Q: The target is SdhE, an FAD assembly factor from Gammaproteobacteria, and the binder is a nanobody, numbered sequentially along its chain.

Target: MSRLRWRCRRGMRELDLLLEHFLAGGYGALDDAGRKRFEELLGEQDDILFGWFYQGEMPADAEMARLVEQIRNDFGLSR

Starting nanobody: EVQLVESGGGLVQAGGSLRLSCVASGITVRGYLLAWYRQPPGNERDWVATILRRGTFYADSVKGRFTVSRDNAKNTLYLQMNSLEPEDTATYYCWDIRRRIWGQGTLVTVSS

A model of the two together, with the target as the first chain:
């Protein structure tokens, strides 16, 4: 948990808020595969994550795209 | 073309209140990801607050004193600042998160 919390702090305010909010909320409802996918997501470059969360870009992998939408909805970014 | 214009800054005594406005053109404030930042004299810009469709987030230093809101009819974002302290002295900026666009800023000076 501390390691994940540290990895969520990217130094970009918009990503920090979104990722830390998800870690404190919807992360707990993920199954093992979902949690592993979240760790994989945290391995992405900040510009890629910003594009996914804020600029309408989507990951090619369908399960990663589903996780990105879940995180967006949890943070209140959805339409 | 998107523009953000802040207003409402001025000189206020410690303990006082002030409401800042950010008028948007080229976008609607409803449902948009907008934030307030401030830049104290001689320092970097600090995050103040973020407003989303389903919630708001505040820096610890302003929680309970500042409230962010929007008026869709006027296409305007507000920052209500209460219990102002000299440390709140800064130029306050409105920020469009998606488009990475700043307003011009409005100066708030809090005197003791």
């Amino acid at each position: 948990m501390s390691r994940l919390r540290w990895r969520c702090r990217r130094g970009m305010r918009e990503l920090d808020l979104l990722l830390e909010h998800f870690l404190a909320g919807g992360y707990g409802a993920l199954d093992d595969a979902g949690r592993k996918r979240f760790e994989e997501l945290l391995g992405e470059q900040d510009d890629i994550l910003f594009g996914w969360f804020y600029q309408g870009e989507m990951p090619a992998d369908a399960e990663m795209a589903r996780l990105v939408e879940q995180i967006r909805n949890d943070f209140g970014l959805s339409r | 073309e998107v523009q953000l214009v802040e207003s409402g800054g001025g000189l206020v005594q410690a303990g006082g209140s002030l409401r800042l406005s950010c008028v948007a053109s080229g976008i609607t404030v409803r449902g948009y990801l907008l934030a307030w930042y401030r830049q104290p004299p001689g320092n970097e810009r600090d995050w103040v607050a973020t407003i989303l469709r389903r919630g708001t987030f505040y820096a610890d230093s302003v929680k309970g004193r500042f409230t962010v809101s929007r008026d869709n009819a006027k296409n305007t974002l507000y920052l209500q600042m209460n219990s102002l302290e000299p440390e709140d002295t800064a130029t306050y900026y409105c920020w469009d998160i998606r488009r990475r666009i700043w307003g011009q800023g409005t100066l708030v000076t809090v005197s003791s």

How does this design sit on the target?

A: Every structure and binding effect here is computed, not measured. In the model, the nanobody's CDR2 lies along the target's C-terminal end: Leu52 rests on the target's Phe75 and Leu77, Phe57 on its His21 and Phe75, and Arg54 on its Gly76, with a hydrogen bond to the backbone of its Asn73. Leu33, in CDR1, touches the target's Tyr54 and Leu77.

In CDR3, Ile97 lies against the target's Glu14, Phe50 and Tyr54, Arg98 hydrogen-bonds to the backbone of that tyrosine, and Arg100 leans on that phenylalanine. The nanobody's Tyr37 and Trp95 both hydrogen-bond to the target's Glu14, while its Trp47 covers the target's Arg13 and Leu17.

Q: Each step mutates the incumbent, the best nanobody so far, and is compared with it. What does leucine 52 to phenylalanine do?

A: It is predicted to bind worse. Leucine fits against the target's Phe75 and Leu77, and a larger, rigid ring may crowd them. The variant has no reliable pose, so its own contacts are unknown. The starting design remains the incumbent.

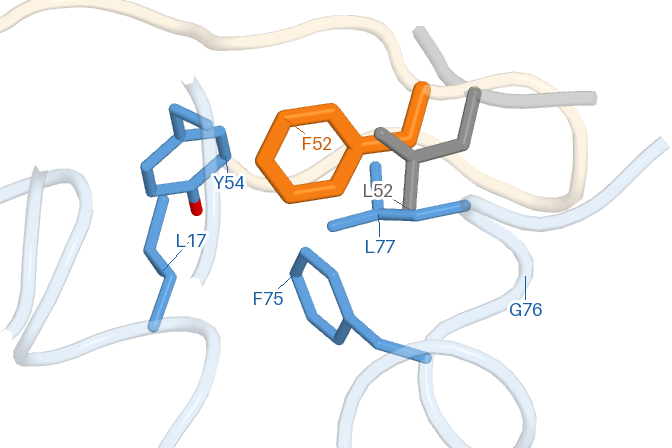
Leucine 52 to phenylalanine near the target's Phe75, Gly76 and Leu77, with the old side chain gray, the new one orange and target residues blue. Only one of the repeated predictions is pictured each time, with dashes for its possible hydrogen bonds; only those that persist from model to model count as bonds in the text.

Q: What about leucine 33 to isoleucine with phenylalanine 57 to isoleucine?

A: Computed binding goes down, and the pair is dropped. Both sites stay hydrophobic, but the shape against the target's Tyr54 and Leu77 changes, and the ring against its His21 and Phe75 disappears. With the pose uncertain, either could be responsible.

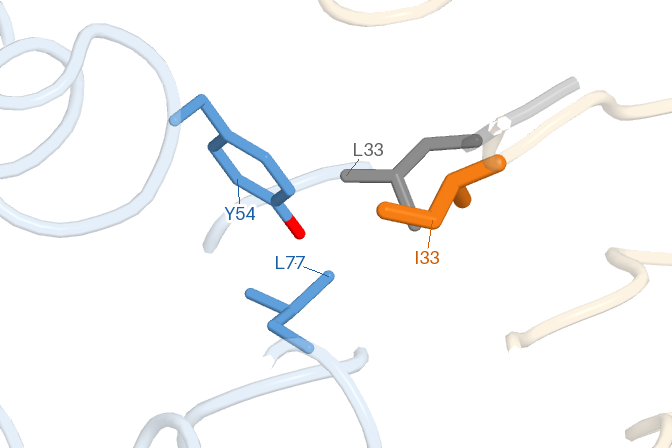
Leucine 33 to isoleucine, with the target's Tyr54 and Leu77.

Q: And leucine 52 to phenylalanine together with arginine 100 to serine?

A: This is predicted to be very harmful, and yields no dependable pose. The phenylalanine alone costs less, which suggests that serine adds damage, perhaps because it is too short to cover the target's Phe50 as arginine does.

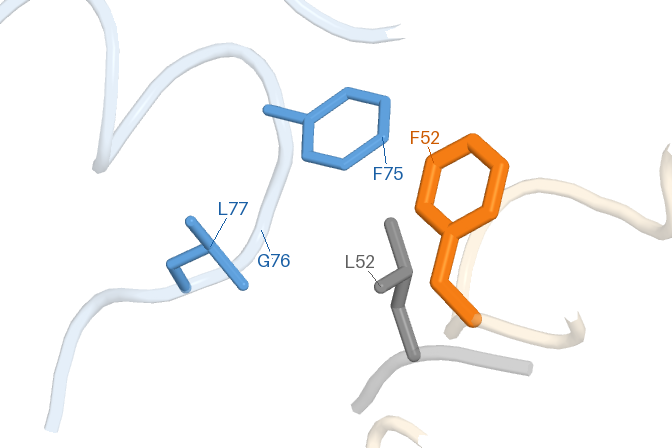
Leucine 52 to phenylalanine beside the target's Phe75, Gly76 and Leu77.

Q: How does arginine 98 to isoleucine fare with arginine 100 to aspartate?

A: Computed binding falls sharply, and the variant cannot be placed with confidence. The arginines engage the target's Tyr54 backbone and Phe50 ring. Isoleucine's side chain cannot hydrogen-bond, and a short carboxylate is a poor partner for an aromatic face, but their effects cannot be separated.

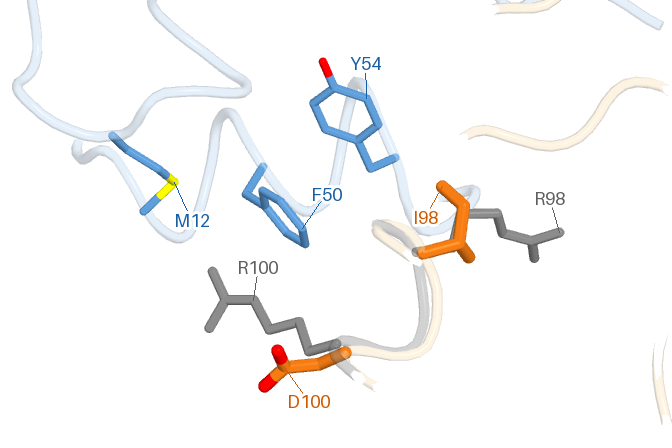
Arginine 98 to isoleucine and arginine 100 to aspartate, overlaid on the earlier pose, with the target's Met12, Phe50 and Tyr54.

Q: What happens with arginine 54 to asparagine, in CDR2?

A: The nanobody is predicted to bind worse. Arginine lies over the target's Gly76 and reaches the backbone of its Asn73. Asparagine can also donate hydrogen bonds but may lack the reach, though the model is too unsure to show this.

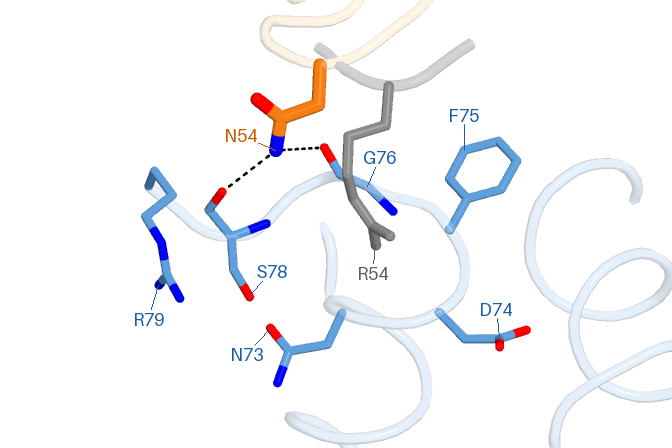
Arginine 54 to asparagine, with the target's Asn73, Gly76 and Ser78.

Q: Suppose leucine 52 goes to tryptophan and tryptophan 95 to lysine?

A: Predicted binding drops steeply, leaving no trustworthy pose. Tryptophan may be too bulky beside the target's Phe75 and Leu77. Lysine could in principle pair with the target's Glu14, but it replaces a rigid ring already hydrogen-bonded there. Either mutation may contribute.

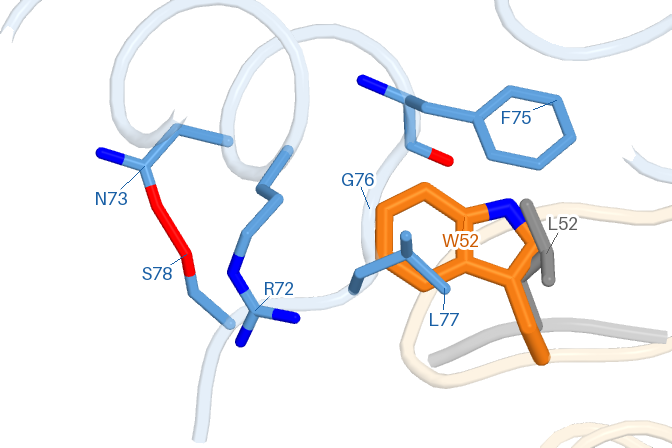
Leucine 52 to tryptophan, superposed on the earlier pose, near the target's Phe75, Gly76 and Leu77.

Q: What does arginine 100 to isoleucine do alone?

A: It is predicted to bind much worse. No pose is firm, but hydrophobicity alone seems insufficient at the target's Phe50. Arginine offers length and a flat, positively charged tip that suits an aromatic ring, and isoleucine has neither.

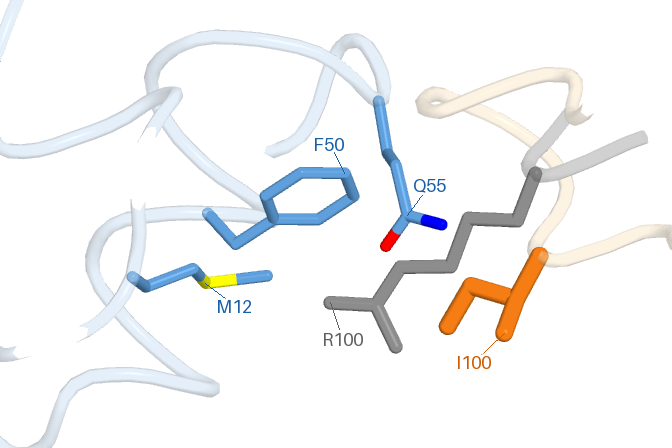
Arginine 100 to isoleucine, with the target's Met12, Phe50 and Gln55.

Q: And threonine 50 to arginine with phenylalanine 57 to asparagine?

A: The pair is predicted to be strongly harmful, and its placement is unresolved. The nanobody's Thr50 only grazes the target's Leu17, so arginine may force bulk and charge against a nonpolar neighbor. Asparagine meanwhile removes the ring resting on the target's His21 and Phe75.

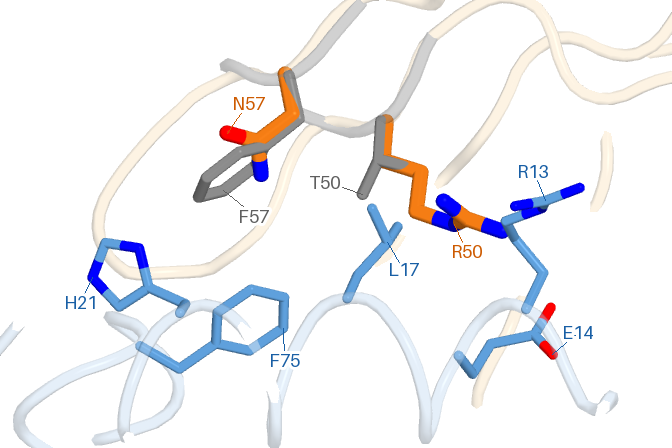
Threonine 50 to arginine and phenylalanine 57 to asparagine, laid over the earlier pose, with the target's Leu17, His21 and Phe75.

Q: What about arginine 53 to glutamate with arginine 100 to lysine?

A: Computed binding goes down, with no settled pose. Arg53, in CDR2, only brushes the target's Gly76, Ser78 and Arg79, and any attraction of glutamate to Arg79 brings no net gain. Lysine keeps length and charge by the target's Phe50, which may be why the loss is smaller than with isoleucine there, though the paired mutation clouds the comparison.

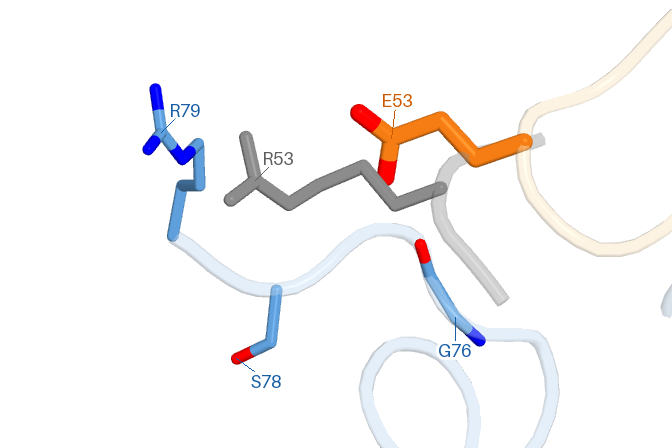
Arginine 53 to glutamate beside the target's Gly76, Ser78 and Arg79.

Q: How about arginine 100 to proline?

A: It is predicted to bind far worse. Proline gives up the long, charged side chain on the target's Phe50 and may also distort CDR3, although no credible pose shows which matters.

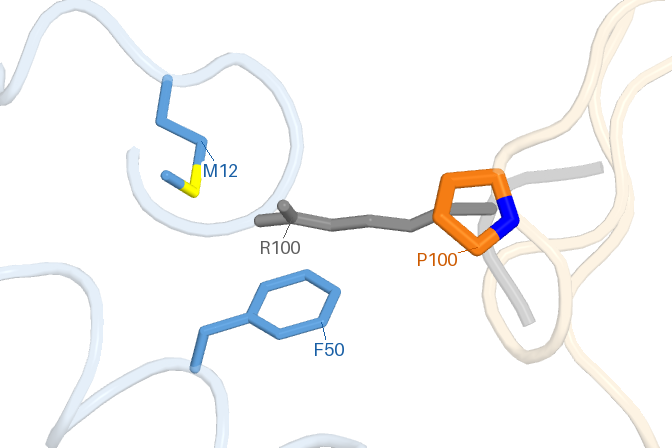
Arginine 100 to proline, set on the earlier pose, with the target's Met12 and Phe50.

Q: And arginine 54 to glutamate?

A: That is predicted to be harmful, and the pose is again doubtful. Glutamate's charged side chain cannot donate a hydrogen bond to the target's Asn73 backbone. Like the asparagine result, this suggests a need for a long donor.

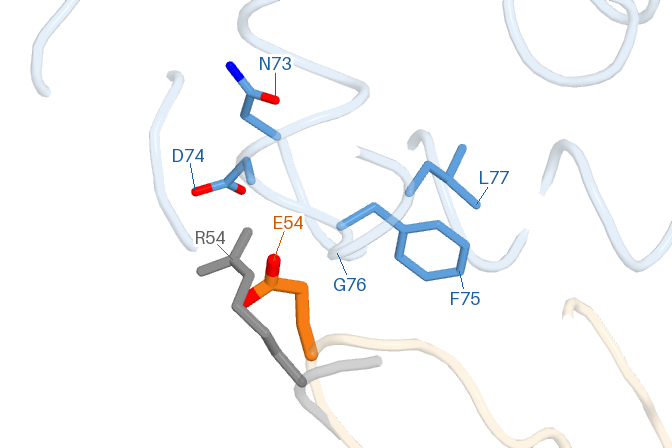
Arginine 54 to glutamate, overlaid on the earlier pose, near the target's Asn73, Asp74 and Gly76.

Q: What does arginine 98 to glutamate do?

A: Computed binding declines, so the starting design is still the incumbent. Arg98 hydrogen-bonds to the target's Tyr54 backbone, and a carboxylate would be unwelcome beside a carbonyl oxygen. Without a reliable pose, that remains an inference.

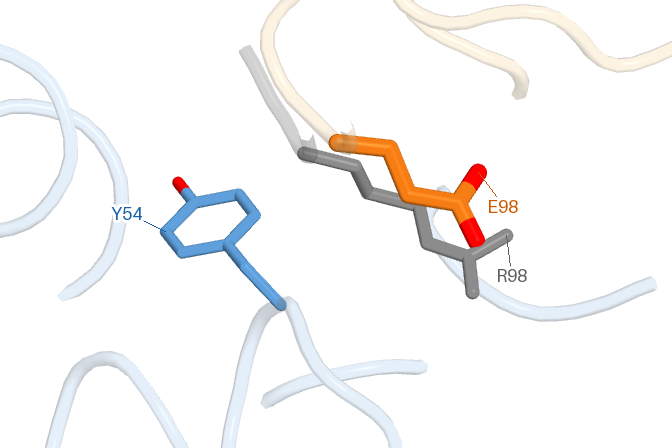
Arginine 98 to glutamate, superposed on the earlier pose, with the target's Tyr54.

Q: What about arginine 53 to leucine with arginine 98 to serine?

A: This is predicted to bind much better, and it becomes the incumbent. Where Arg53 made only glancing contact, Leu53 nestles against the target's Leu77 and Ser78 and forms a backbone-to-backbone hydrogen bond with its Gly76. The nanobody's Arg54 gains such a bond to Gly76 too, and its Leu52 now touches that glycine.

Ser98 keeps the hydrogen bond to the target's Tyr54 backbone and adds one from its own backbone to the target's Gln55. Leucine plausibly helps seat CDR2 on the target's tail while small serine lets CDR3 approach closely, but neither mutation can take sole credit.

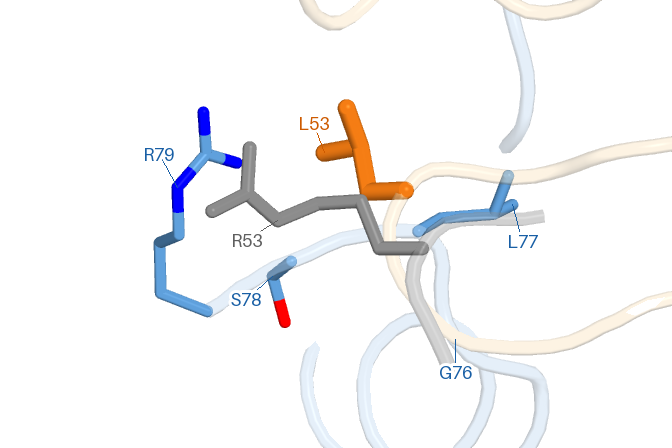
Arginine 53 to leucine, with the target's Gly76, Leu77, Ser78 and Arg79.

Q: On that incumbent, what does leucine 52 to isoleucine do with arginine 100 to serine?

A: Computed binding goes down a long way, and the pose becomes unreliable. Isoleucine branches nearer the backbone and may fit poorly against the target's Phe75, Gly76 and Leu77. Serine probably uncovers the target's Phe50, which could account for much of the loss.

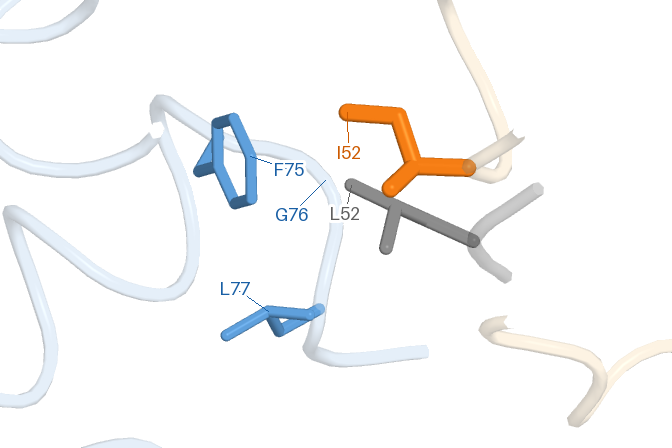
Leucine 52 to isoleucine near the target's Phe75, Gly76 and Leu77.

Q: And leucine 33 to valine?

A: It is predicted to be harmless, with binding about the same, so the incumbent keeps leucine. Valine still touches the target's Leu77 but no longer its Tyr54, and the nanobody's Leu52 loses contact with Leu77. The contacts do not explain why these losses cost so little.

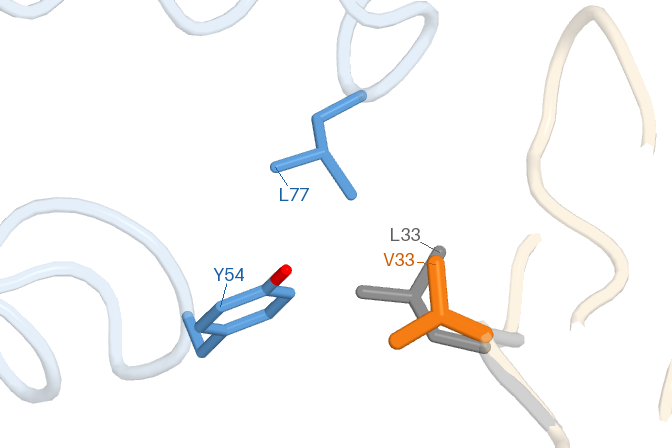
Leucine 33 to valine, with the target's Tyr54 and Leu77.

Q: What happens with serine 98 to leucine?

A: The design is predicted to bind much worse, and serine stays. Serine bonds to the target's Tyr54 backbone and Gln55, whereas leucine puts nonpolar bulk at this polar site. Since arginine is also accommodated here, the missing side-chain donor seems likelier than size alone, though no firm pose confirms it.

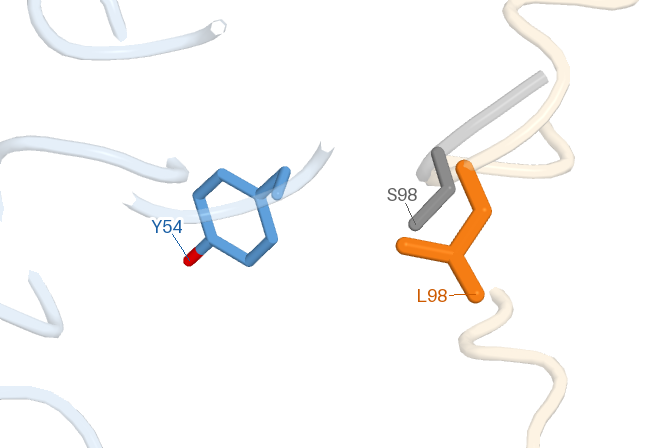
Serine 98 to leucine beside the target's Tyr54.

Q: How does leucine 52 to lysine fare with arginine 100 to histidine?

A: The combination is predicted to be very harmful, and cannot be positioned confidently. Lysine brings charge to the nonpolar patch at the target's Phe75 and Leu77. Histidine is shorter than arginine and mostly neutral, so it may serve the target's Phe50 less well.

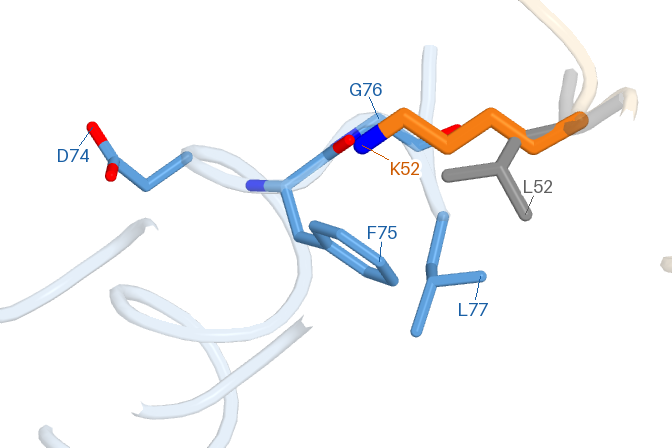
Leucine 52 to lysine, laid over the earlier pose, with the target's Phe75, Gly76 and Leu77.

Q: What about leucine 33 to tyrosine?

A: Computed binding goes up, and this variant takes over as the incumbent. Tyrosine keeps leucine's contacts with the target's Tyr54 and Leu77 and adds a hydrogen bond to the Leu77 backbone. The ring appears to preserve the packing while carrying a hydroxyl to a partner that neither leucine's nor valine's side chain can bond with.

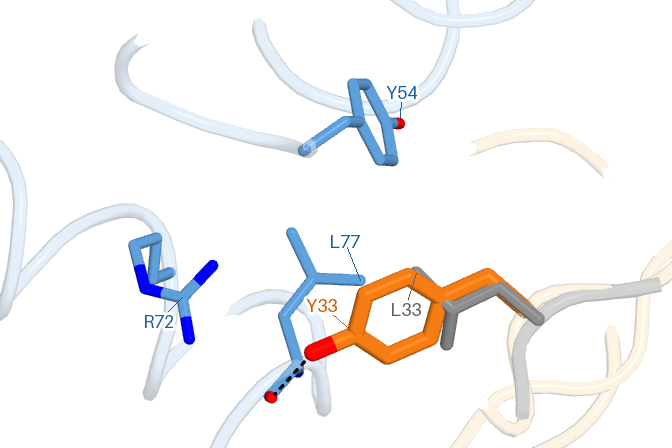
Leucine 33 to tyrosine, with the target's Tyr54, Arg72 and Leu77.

Q: And arginine 54 to lysine with serine 98 to tyrosine?

A: Predicted binding falls heavily, with no convincing pose, and the pair is discarded. In the incumbent, Arg54 hydrogen-bonds to the target's Asn73 side chain and to the backbone at Asn73, Gly76 and Ser78. Lysine keeps the charge but lacks arginine's forked tip, while tyrosine probably holds its hydroxyl too far out to replace serine's. Their shares of the loss are unknown.

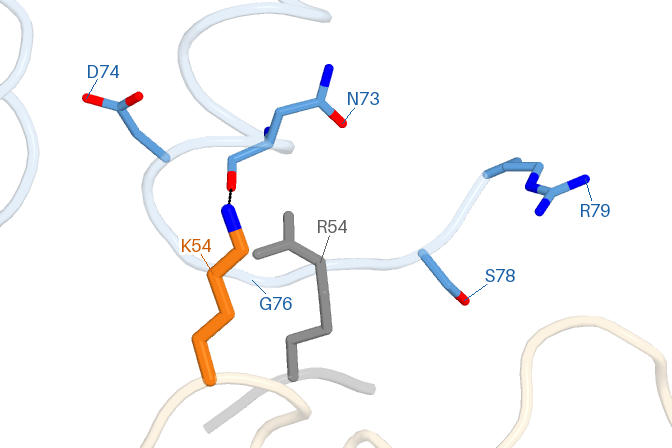
Arginine 54 to lysine near the target's Asn73, Gly76 and Ser78.

Q: Which design comes out best overall?

A: The one carrying leucine 33 to tyrosine, arginine 53 to leucine and arginine 98 to serine. It is predicted to bind far better than the start, and its interface is modelled with confidence.

Final nanobody: EVQLVESGGGLVQAGGSLRLSCVASGITVRGYYLAWYRQPPGNERDWVATILLRGTFYADSVKGRFTVSRDNAKNTLYLQMNSLEPEDTATYYCWDISRRIWGQGTLVTVSS

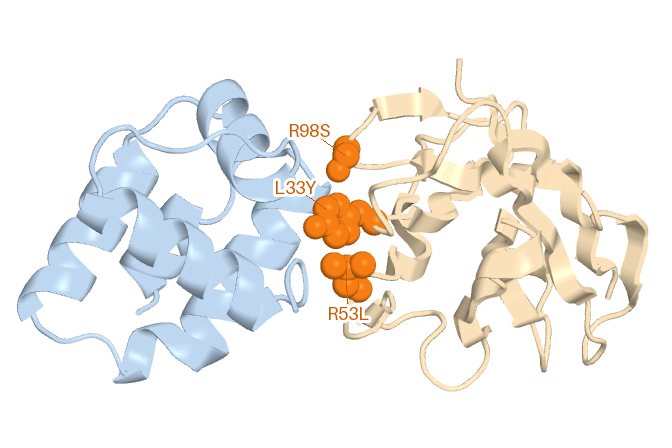
The final complex, with the target pale blue, the nanobody pale orange and side chains that differ from the start as orange spheres.

Q: What does this target want from a binder?

A: The predictions favor a close fit to its tail, from Asn73 to Ser78, combining nonpolar packing with hydrogen bonds to the backbone. On the nanobody, that means medium-sized aliphatic Leu52 and Leu53, the long donor Arg54, and Tyr33 with both ring and hydroxyl. In CDR3 they favor small, polar Ser98 by the target's Tyr54 and Gln55, and long, positive Arg100 on its Phe50. The gain with Leu53 and Ser98 is established only for the pair.

The modelled interface also rests on the nanobody's Tyr37 and Trp95 as donors to the target's Glu14, and on Trp47, Phe57 and Ile97 for packing, though none is mutated alone.

The predictions argue against an aromatic ring at nanobody position 52, asparagine or glutamate at 54, leucine or glutamate at 98, and shorter, uncharged side chains at 100.